# Tuning a nanobody against a DUF433 domain-containing protein

The target is a DUF433 domain-containing protein from unclassified Armatimonadota, possibly a single domain of it: MTIPVELQKVLSIDEEVMHGKVCFTGTRVPVTVFFDNLADGMGAAEFLEEYPTVTEHQLNVVLKWTMSQAERSLGLEFAS

The binder starts as this 112-residue nanobody: EVQLVESGGGLVQAGGSLRLSCVASGIDLSRFLTAWYRQPPGNERDWVATIIDDETYYADSVKGRFTVSRDNAKNTLYLQMNSLEPEDTATYYCWDLYYGIWGQGTLVTVSS

Here is the predicted structure of the unmutated complex.
């Protein structure tokens, strides 16, 4: 599994962490947990309070990459 | 208290233009991702445009016609809508990712 070069400083894969899920670097928090919380109506502020090892910078890098790749479909998932 | 208030909607003829505003209070719009969504009558809410760190992204259906921008001094998000089509008829909503909040919406009606 390959993490895009733009994301390699903010996302990591380690088979010893969360069964090899893609996590925010230096944390045990899968990136999918962030998007799942957004889909449930939780904002980034509440997410960062619940998962304080994740930083705003890490979220912003992921969000920018997501918008550039998905070009709009992921934007719809952010708000639903 | 965090609040988003949209304005600028109204009735416009096809081919016309409108500029929508979203004024935020209790939150700094420049801090995180903010976006415009729209809900056509009887349909689901659709993504329109996003701005994050001054980078802008658009749904294919509005690309080239709509421009999202932000005035950080006024804590205001804008949507400039040009070459409007009847399919653009919807209630337009401002959305902020940081608190996960929506404005109340502003109605845009485009007549043929």
């Amino acid at each position: 599994m390959t993490i895009p070069v733009e994301l390699q400083k903010v996302l990591s894969i380690d088979e010893e962490v969360m069964h090899g899920k893609v996590c925010f670097t230096g944390t045990r928090v899968p990136v999918t947990v962030f998007f799942d919380n957004l889909a449930d109506g939780m904002g980034a502020a509440e997410f960062l309070e619940e998962y304080p090892t994740v930083t705003e910078h890490q979220l912003n890098v992921v969000l920018k990459w997501t918008m550039s790749q998905a070009e709009r479909s992921l934007g719809l998932e952010f708000a639903s | 208290e965090v609040q988003l208030v949209e304005s600028g909607g109204g009735l416009v003829q096809a081919g016309g233009s409108l500029r929508l505003s979203c004024v935020a209070s209790g939150i700094d719009l420049s801090r995180f991702l903010t976006a415009w969504y729209r809900q056509p009558p009887g349909n689901e809410r659709d993504w329109v445009a996003t701005i994050i760190d001054d980078e802008t992204y658009y749904a294919d259906s509005v690309k080239g016609r709509f421009t999202v921008s932000r005035d950080n001094a006024k804590n205001t998000l804008y949507l400039q809508m040009n070459s409007l089509e009847p399919e653009d008829t919807a209630t337009y909503y401002c959305w902020d990712l940081y608190y996960g909040i929506w404005g109340q919406g502003t109605l845009v009606t485009v007549s043929s």

Residues are numbered sequentially along each chain, not by an antibody scheme.

The site is mostly helical. The target's Leu38, Ala44, Leu63 and Met67 offer nonpolar surface, as do Phe78 and Ala79 in its tail, while Glu56, Lys64 and Glu71 supply charges. At the outset, the binder's CDR1 sits by target Glu56 and Leu63, CDR2 lies along the helix carrying Lys64 and Met67, and CDR3 meets Ala44, Ala45 and the tail. All structures and outcomes here are computational predictions, with no experimental check.

## 1. Y98T

Y98T ranks better than the starting design and becomes the current lead. In CDR3, Tyr98 rests against target Ala44 and Ala45 and forms main-chain hydrogen bonds with them. Threonine keeps those bonds without the packing, which suggests that the ring is dispensable. Binder Phe32 also trades target Leu59, Asn60 and Leu63 for Leu48, and binder Arg31 gains a backbone hydrogen bond to Asn60, so the benefit may be partly indirect.

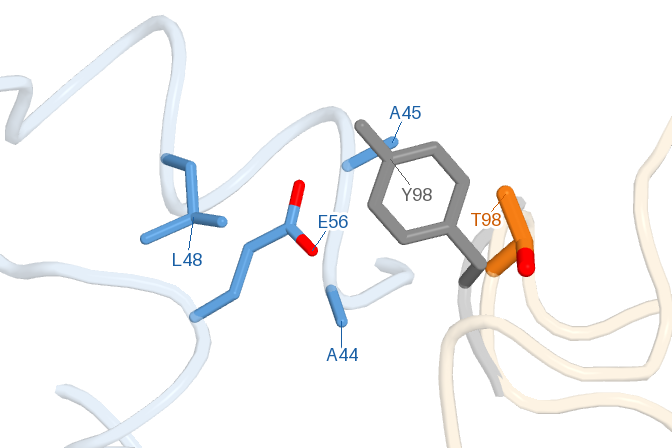
Y98T near target Ala44 and Ala45, with the old side chain gray, the new one orange and target residues blue. Throughout, dashed lines are the polar contacts of just the one model drawn; the text goes by what most predictions agree on, which may be fewer bonds.

## 2. Y57W

Adding Y57W gives a variant that ranks better, so it is carried forward. Tyr57 in CDR2 lies against target Met67, Ser68 and Glu71. Tryptophan covers Lys64 and Met67 and hydrogen-bonds to Ser68, while binder Lys63 regains a salt bridge with target Glu71. An indole plausibly suits this helix because it offers a broad face for long side chains along with a hydrogen-bond donor.

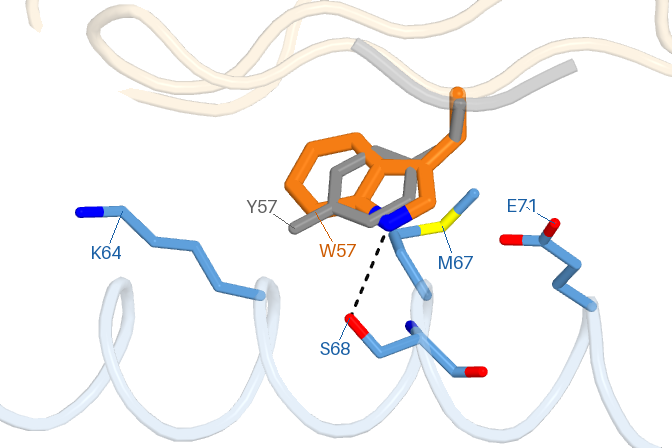
Y57W beside target Lys64, Met67, Ser68 and Glu71.

## 3. L33I+D53I+E55V+W57D

L33I+D53I+E55V+W57D ranks far worse than the current lead, and no reliable complex is predicted. In the lead, CDR1's Leu33 touches target Leu63, while CDR2's Asp53, Glu55 and Trp57 gather around target Lys64, with Asp53 forming a salt bridge. Removing both that bridge and the indole is a likely cause, though the substitutions cannot be judged separately.

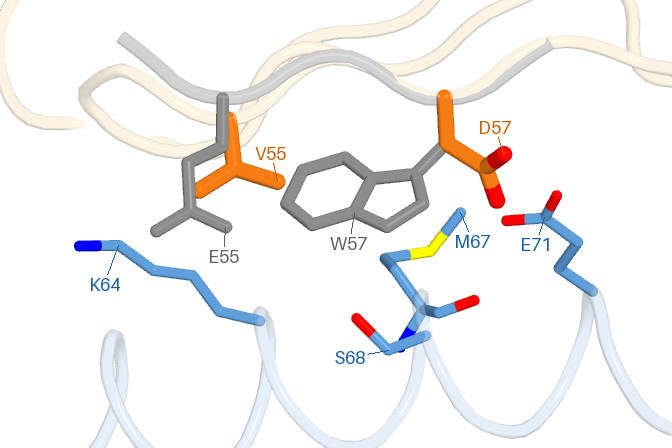
W57D and E55V laid onto the earlier design's pose, by target Lys64, Met67, Ser68 and Glu71.

## 4. T50S+L97I+Y99H+G100N

With T50S+L97I+Y99H+G100N the design ranks better, and all four substitutions join the current lead. Ser50 in CDR2 keeps threonine's contact with target Met67. In CDR3, Ile97 stops packing against target Ala44 but retains its backbone bond there and its contacts with Leu38 and Leu63.

The additions are largely polar. Where binder Tyr99 leans on target Ala45 and Glu46, histidine contacts Glu46 and hydrogen-bonds to it. Binder Gly100 only grazes target Gly43, whereas asparagine sits against Gly41 and hydrogen-bonds to the backbone of Leu38 and Met42. These bonds may anchor CDR3, but this variant alone cannot assign credit.

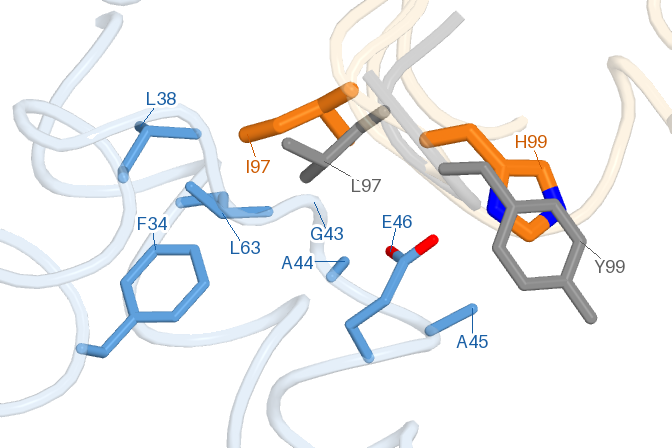
L97I and Y99H among target Leu38, Ala44, Ala45, Glu46 and Leu63.

## 5. E55S+I97L+T98L+H99G

The variant E55S+I97L+T98L+H99G ranks far worse and is dropped. Binder Ser55 no longer reaches target Lys64, and Gly99 gives up histidine's hold on target Glu46, merely brushing Gly43. The leucines at binder positions 97 and 98 preserve the backbone bonds, and Leu98 adds packing against target Ala44 and Ala45. The lost contacts, perhaps together with a floppier loop, seem to outweigh that addition.

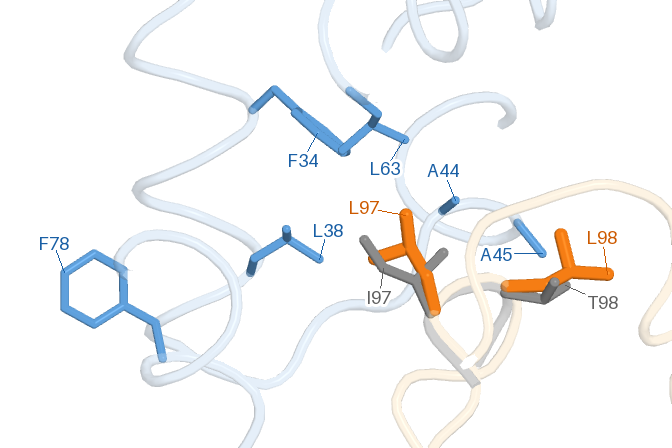
I97L and T98L near target Leu38, Ala44, Ala45 and Leu63.

## 6. S50I

S50I ranks worse, so serine stays. Either side chain touches target Met67, but with isoleucine the neighbors suffer: binder Leu33 loses Met67, Ile52 loses target Asn60, and Trp57 loses its hydrogen bond to target Ser68. Extra bulk here probably displaces the surrounding residues, and added packing between binder Arg31 and target Glu56 does not compensate.

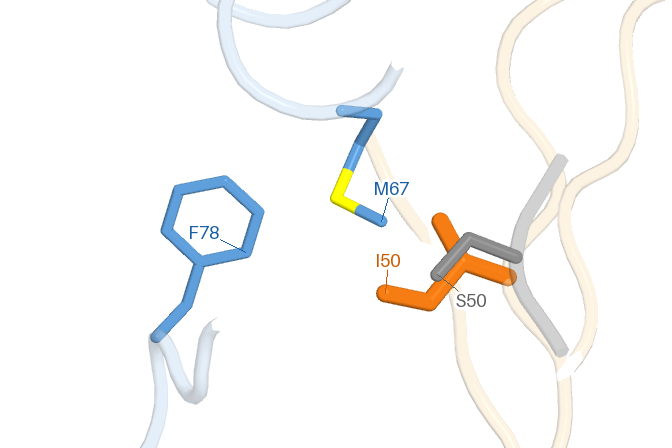
S50I with target Met67 and Phe78.

## 7. I52F+E55D+T98K+N100D

Together, I52F+E55D+T98K+N100D rank far worse, leaving no dependable binding geometry. In the current lead, Ile52 fits against target Asn60, Leu63 and Lys64, where a ring may be too large. Aspartate at binder position 100 lacks the amide donor that asparagine can offer the target backbone. Shortening binder Glu55 or placing a charge at 98 could also contribute.

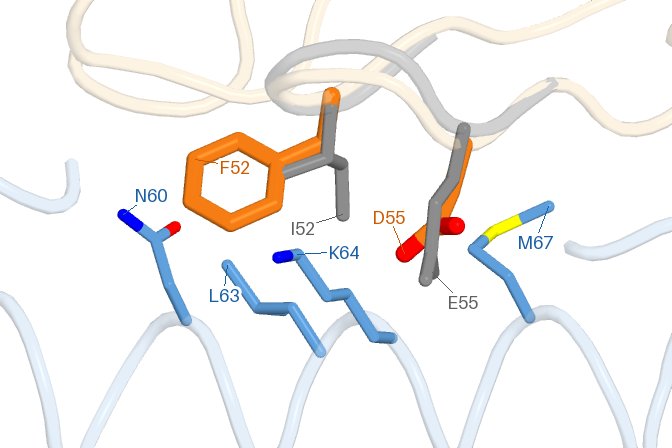
I52F and E55D superimposed on the earlier design's pose, with target Asn60, Leu63, Lys64 and Met67.

## 8. L33Y

In CDR1, L33Y ranks worse than the current lead. Leu33 now contacts target Met67 and Phe78, and tyrosine does the same. Binder Tyr37 picks up target Ala79, but CDR2 loosens: Ser50 leaves target Met67, Glu55 leaves Lys64, and Tyr58 loses its backbone hydrogen bond to Glu71. The larger ring may wedge CDR2 away from the target helix.

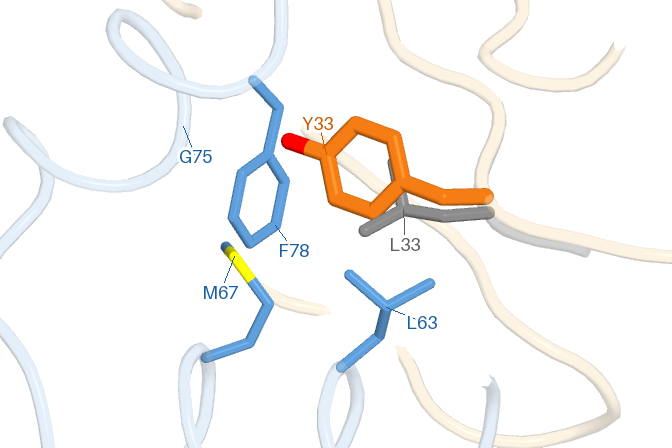
L33Y beside target Leu63, Met67, Gly75 and Phe78.

## 9. I52N

On its own, I52N ranks far worse, and the binder can no longer be placed with confidence. Ile52 in CDR2 nestles against target Asn60, Leu63 and Lys64. Asparagine is similar in size but polar, so the likely problem is burying an amide where the helix presents mostly hydrocarbon.

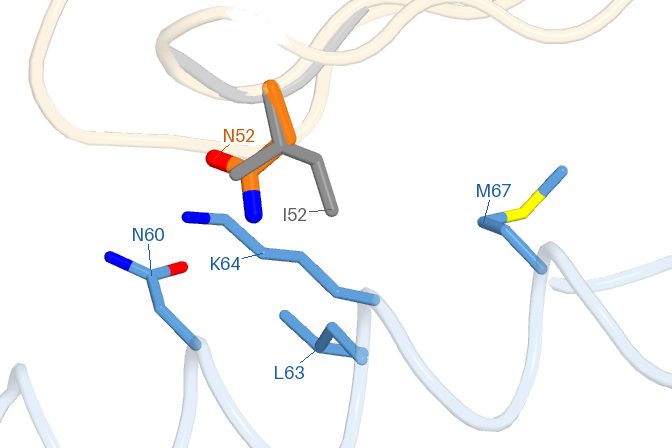
I52N laid onto the earlier design's pose, facing target Asn60, Leu63 and Lys64.

## 10. N100W

The N100W variant ranks worse and is not kept. Tryptophan spreads from CDR3 across target Leu38, Gly41, Phe78 and Ala79, but forfeits asparagine's hydrogen bonds to the backbone of Leu38 and Met42. Exposed main chain where a helix gives way to a loop often needs a polar partner, and here that appears to matter more than wider coverage.

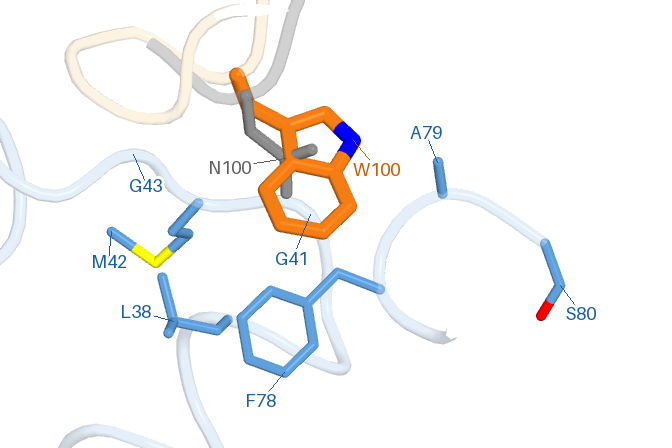
N100W among target Leu38, Gly41, Met42, Phe78 and Ala79.

## 11. R31Y

R31Y ranks worse, leaving the current lead unchanged. Tyrosine maintains this CDR1 position's backbone hydrogen bond to target Asn60 but cannot replace arginine's salt bridge with Glu56. Binder Ile52 also slips off Asn60. The missing charge pair is the simplest explanation.

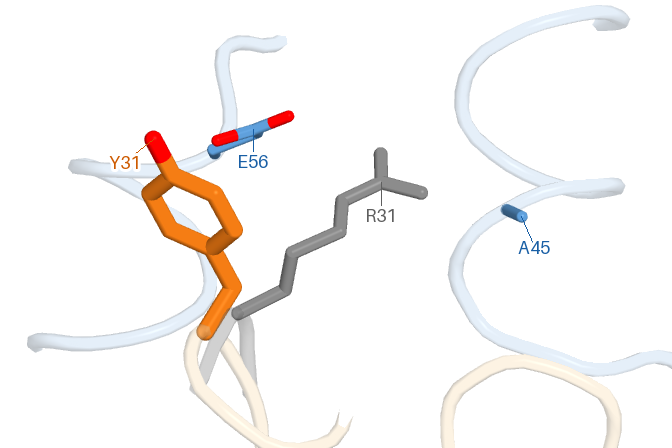
R31Y near target Ala45 and Glu56.

## 12. F32L

With F32L, the design ranks far worse and yields no trustworthy pose. Phe32 in CDR1 lies against target Ala44, Leu48 and Glu56. Leucine is still hydrophobic, so the result suggests that this spot needs the reach or flat shape of the ring.

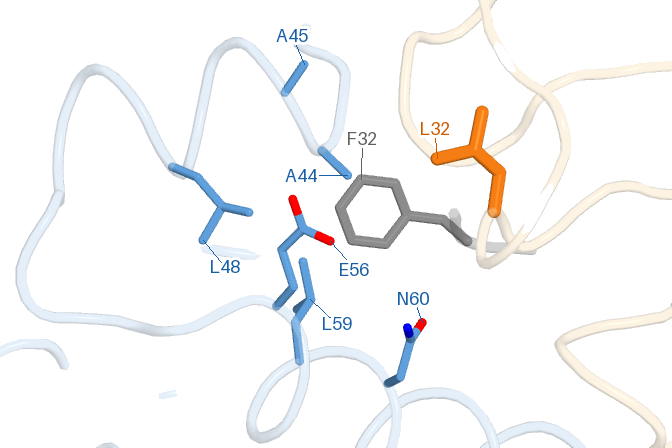
F32L overlaid on the earlier design's pose, by target Ala44, Leu48 and Glu56.

## 13. F32G

F32G ranks far worse than the current lead, with no credible complex to inspect. Glycine removes the side chain that meets target Ala44, Leu48 and Glu56, and may make CDR1 more flexible. Since leucine also fails here, loss of the ring is the more economical explanation.

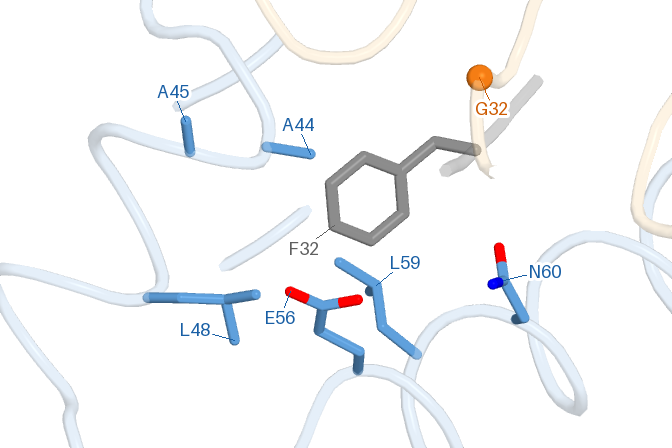
F32G laid onto the earlier design's pose, with target Ala44, Leu48 and Glu56.

## 14. F32L+I52P+H99Q+N100L

The combination F32L+I52P+H99Q+N100L ranks far worse, and its placement is uncertain. It includes F32L, which has that effect alone, so little can be learned about the rest. In principle, Pro52 could distort CDR2, Gln99 could alter the bond to target Glu46, and Leu100 has no side-chain donor for the target backbone.

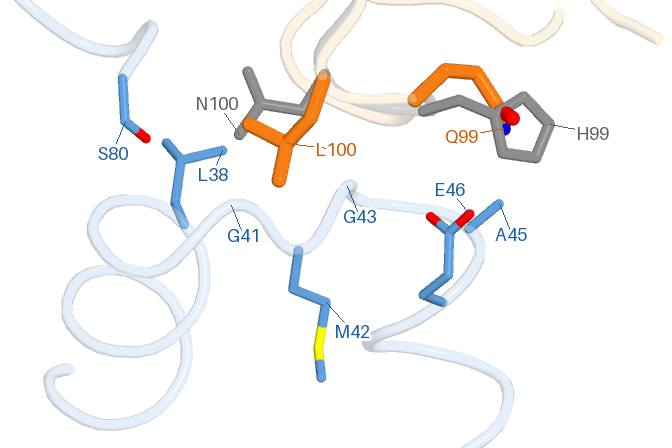
N100L and H99Q set onto the earlier design's pose, near target Leu38, Gly41, Met42 and Glu46.

## 15. R31T+F32Y+S50N+N100Y

R31T+F32Y+S50N+N100Y ranks far worse, without a reliable docked arrangement. The binder gives up the arginine that pairs with target Glu56 and the asparagine that bonds to target Leu38 and Met42. It also adds a hydroxyl to the ring facing target Leu48 and an amide beside Met67. Any of these might contribute.

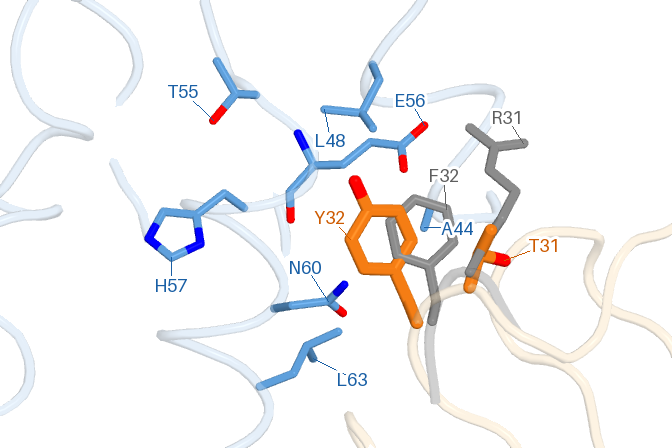
F32Y and R31T laid onto the earlier design's pose, by target Ala44, Leu48, Glu56 and Asn60.

## 16. I97L

I97L, which restores the starting residue, ranks worse, so isoleucine stays in CDR3. Both isomers contact target Leu38 and Leu63 and keep the backbone bond to Ala44. Leucine additionally presses on Ala44, while binder Phe32 loses target Leu48. Isoleucine's shape may let Phe32 seat better, and this reversal suggests that L97I contributes to the gain in variant 4.

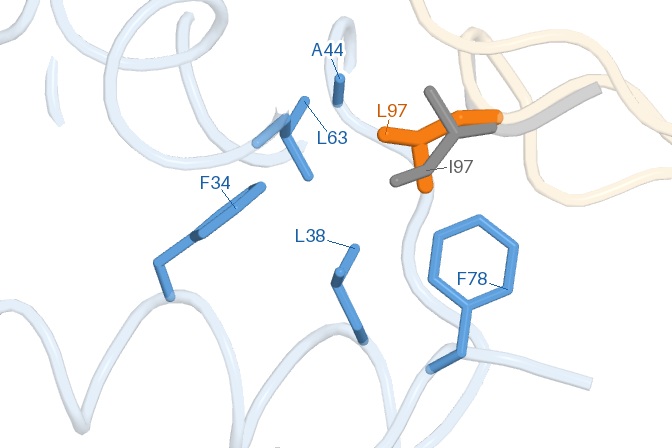
I97L among target Phe34, Leu38, Ala44, Leu63 and Phe78.

## 17. I52V

I52V ranks about the same as the current lead, which is retained. The shorter valine keeps target Lys64 but loses Asn60 and Leu63. Meanwhile binder Leu33 picks up Leu63, and binder Arg31 packs against target Glu56, perhaps compensating. Set beside I52N, this suggests that nonpolar character matters more at position 52 than exact length.

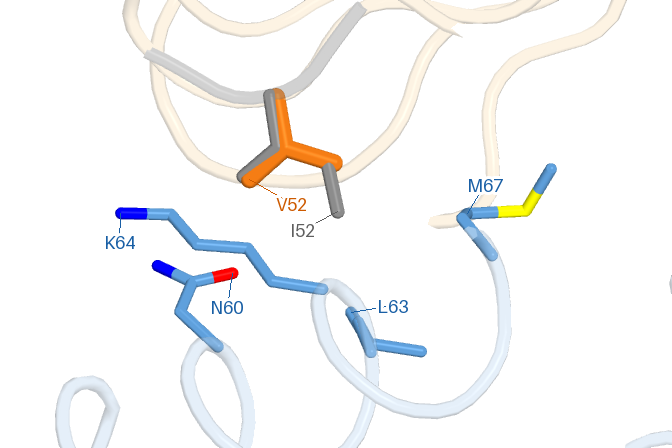
I52V beside target Asn60, Leu63, Lys64 and Met67.

## The final design and what the target wants

The best design is variant 4, carrying T50S+Y57W+L97I+Y98T+Y99H+G100N. It ranks far better than the start, and its interface is predicted with confidence.

Its sequence is: EVQLVESGGGLVQAGGSLRLSCVASGIDLSRFLTAWYRQPPGNERDWVASIIDDETWYADSVKGRFTVSRDNAKNTLYLQMNSLEPEDTATYYCWDITHNIWGQGTLVTVSS

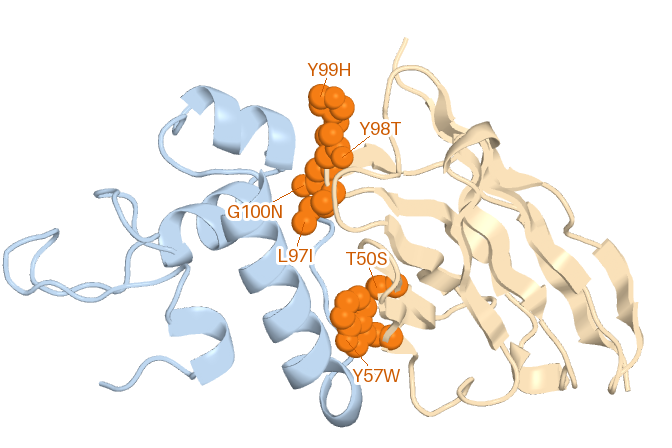
The whole final complex, with the target pale blue, the binder pale orange and side chains that differ from the start as orange spheres.

In CDR1, the predictions favor Phe32 against target Ala44, Leu48 and Glu56, flanked by Arg31 to pair with Glu56 and a modestly sized Leu33 against Met67 and Phe78.

In CDR2, they favor a small residue at 50, isoleucine or valine at 52, and Trp57 lying over target Lys64 and Met67 while bonding to Ser68. The best design also keeps Asp53 and Glu55 by target Lys64, although neither is tested alone.

In CDR3, the preferred pattern is Ile97 against target Leu38 and Leu63, with the main chain of Ile97 and Thr98 bonded to the target's Ala44–Ala45 stretch. Polar side chains follow: Asn100 for the backbone of target Leu38 and Met42 and, less certainly, His99 for target Glu46.

The predictions argue against shrinking binder Phe32, making position 52 polar, adding bulk at 33 or 50, or trading the polar interactions of Arg31 and Asn100 for aromatic rings.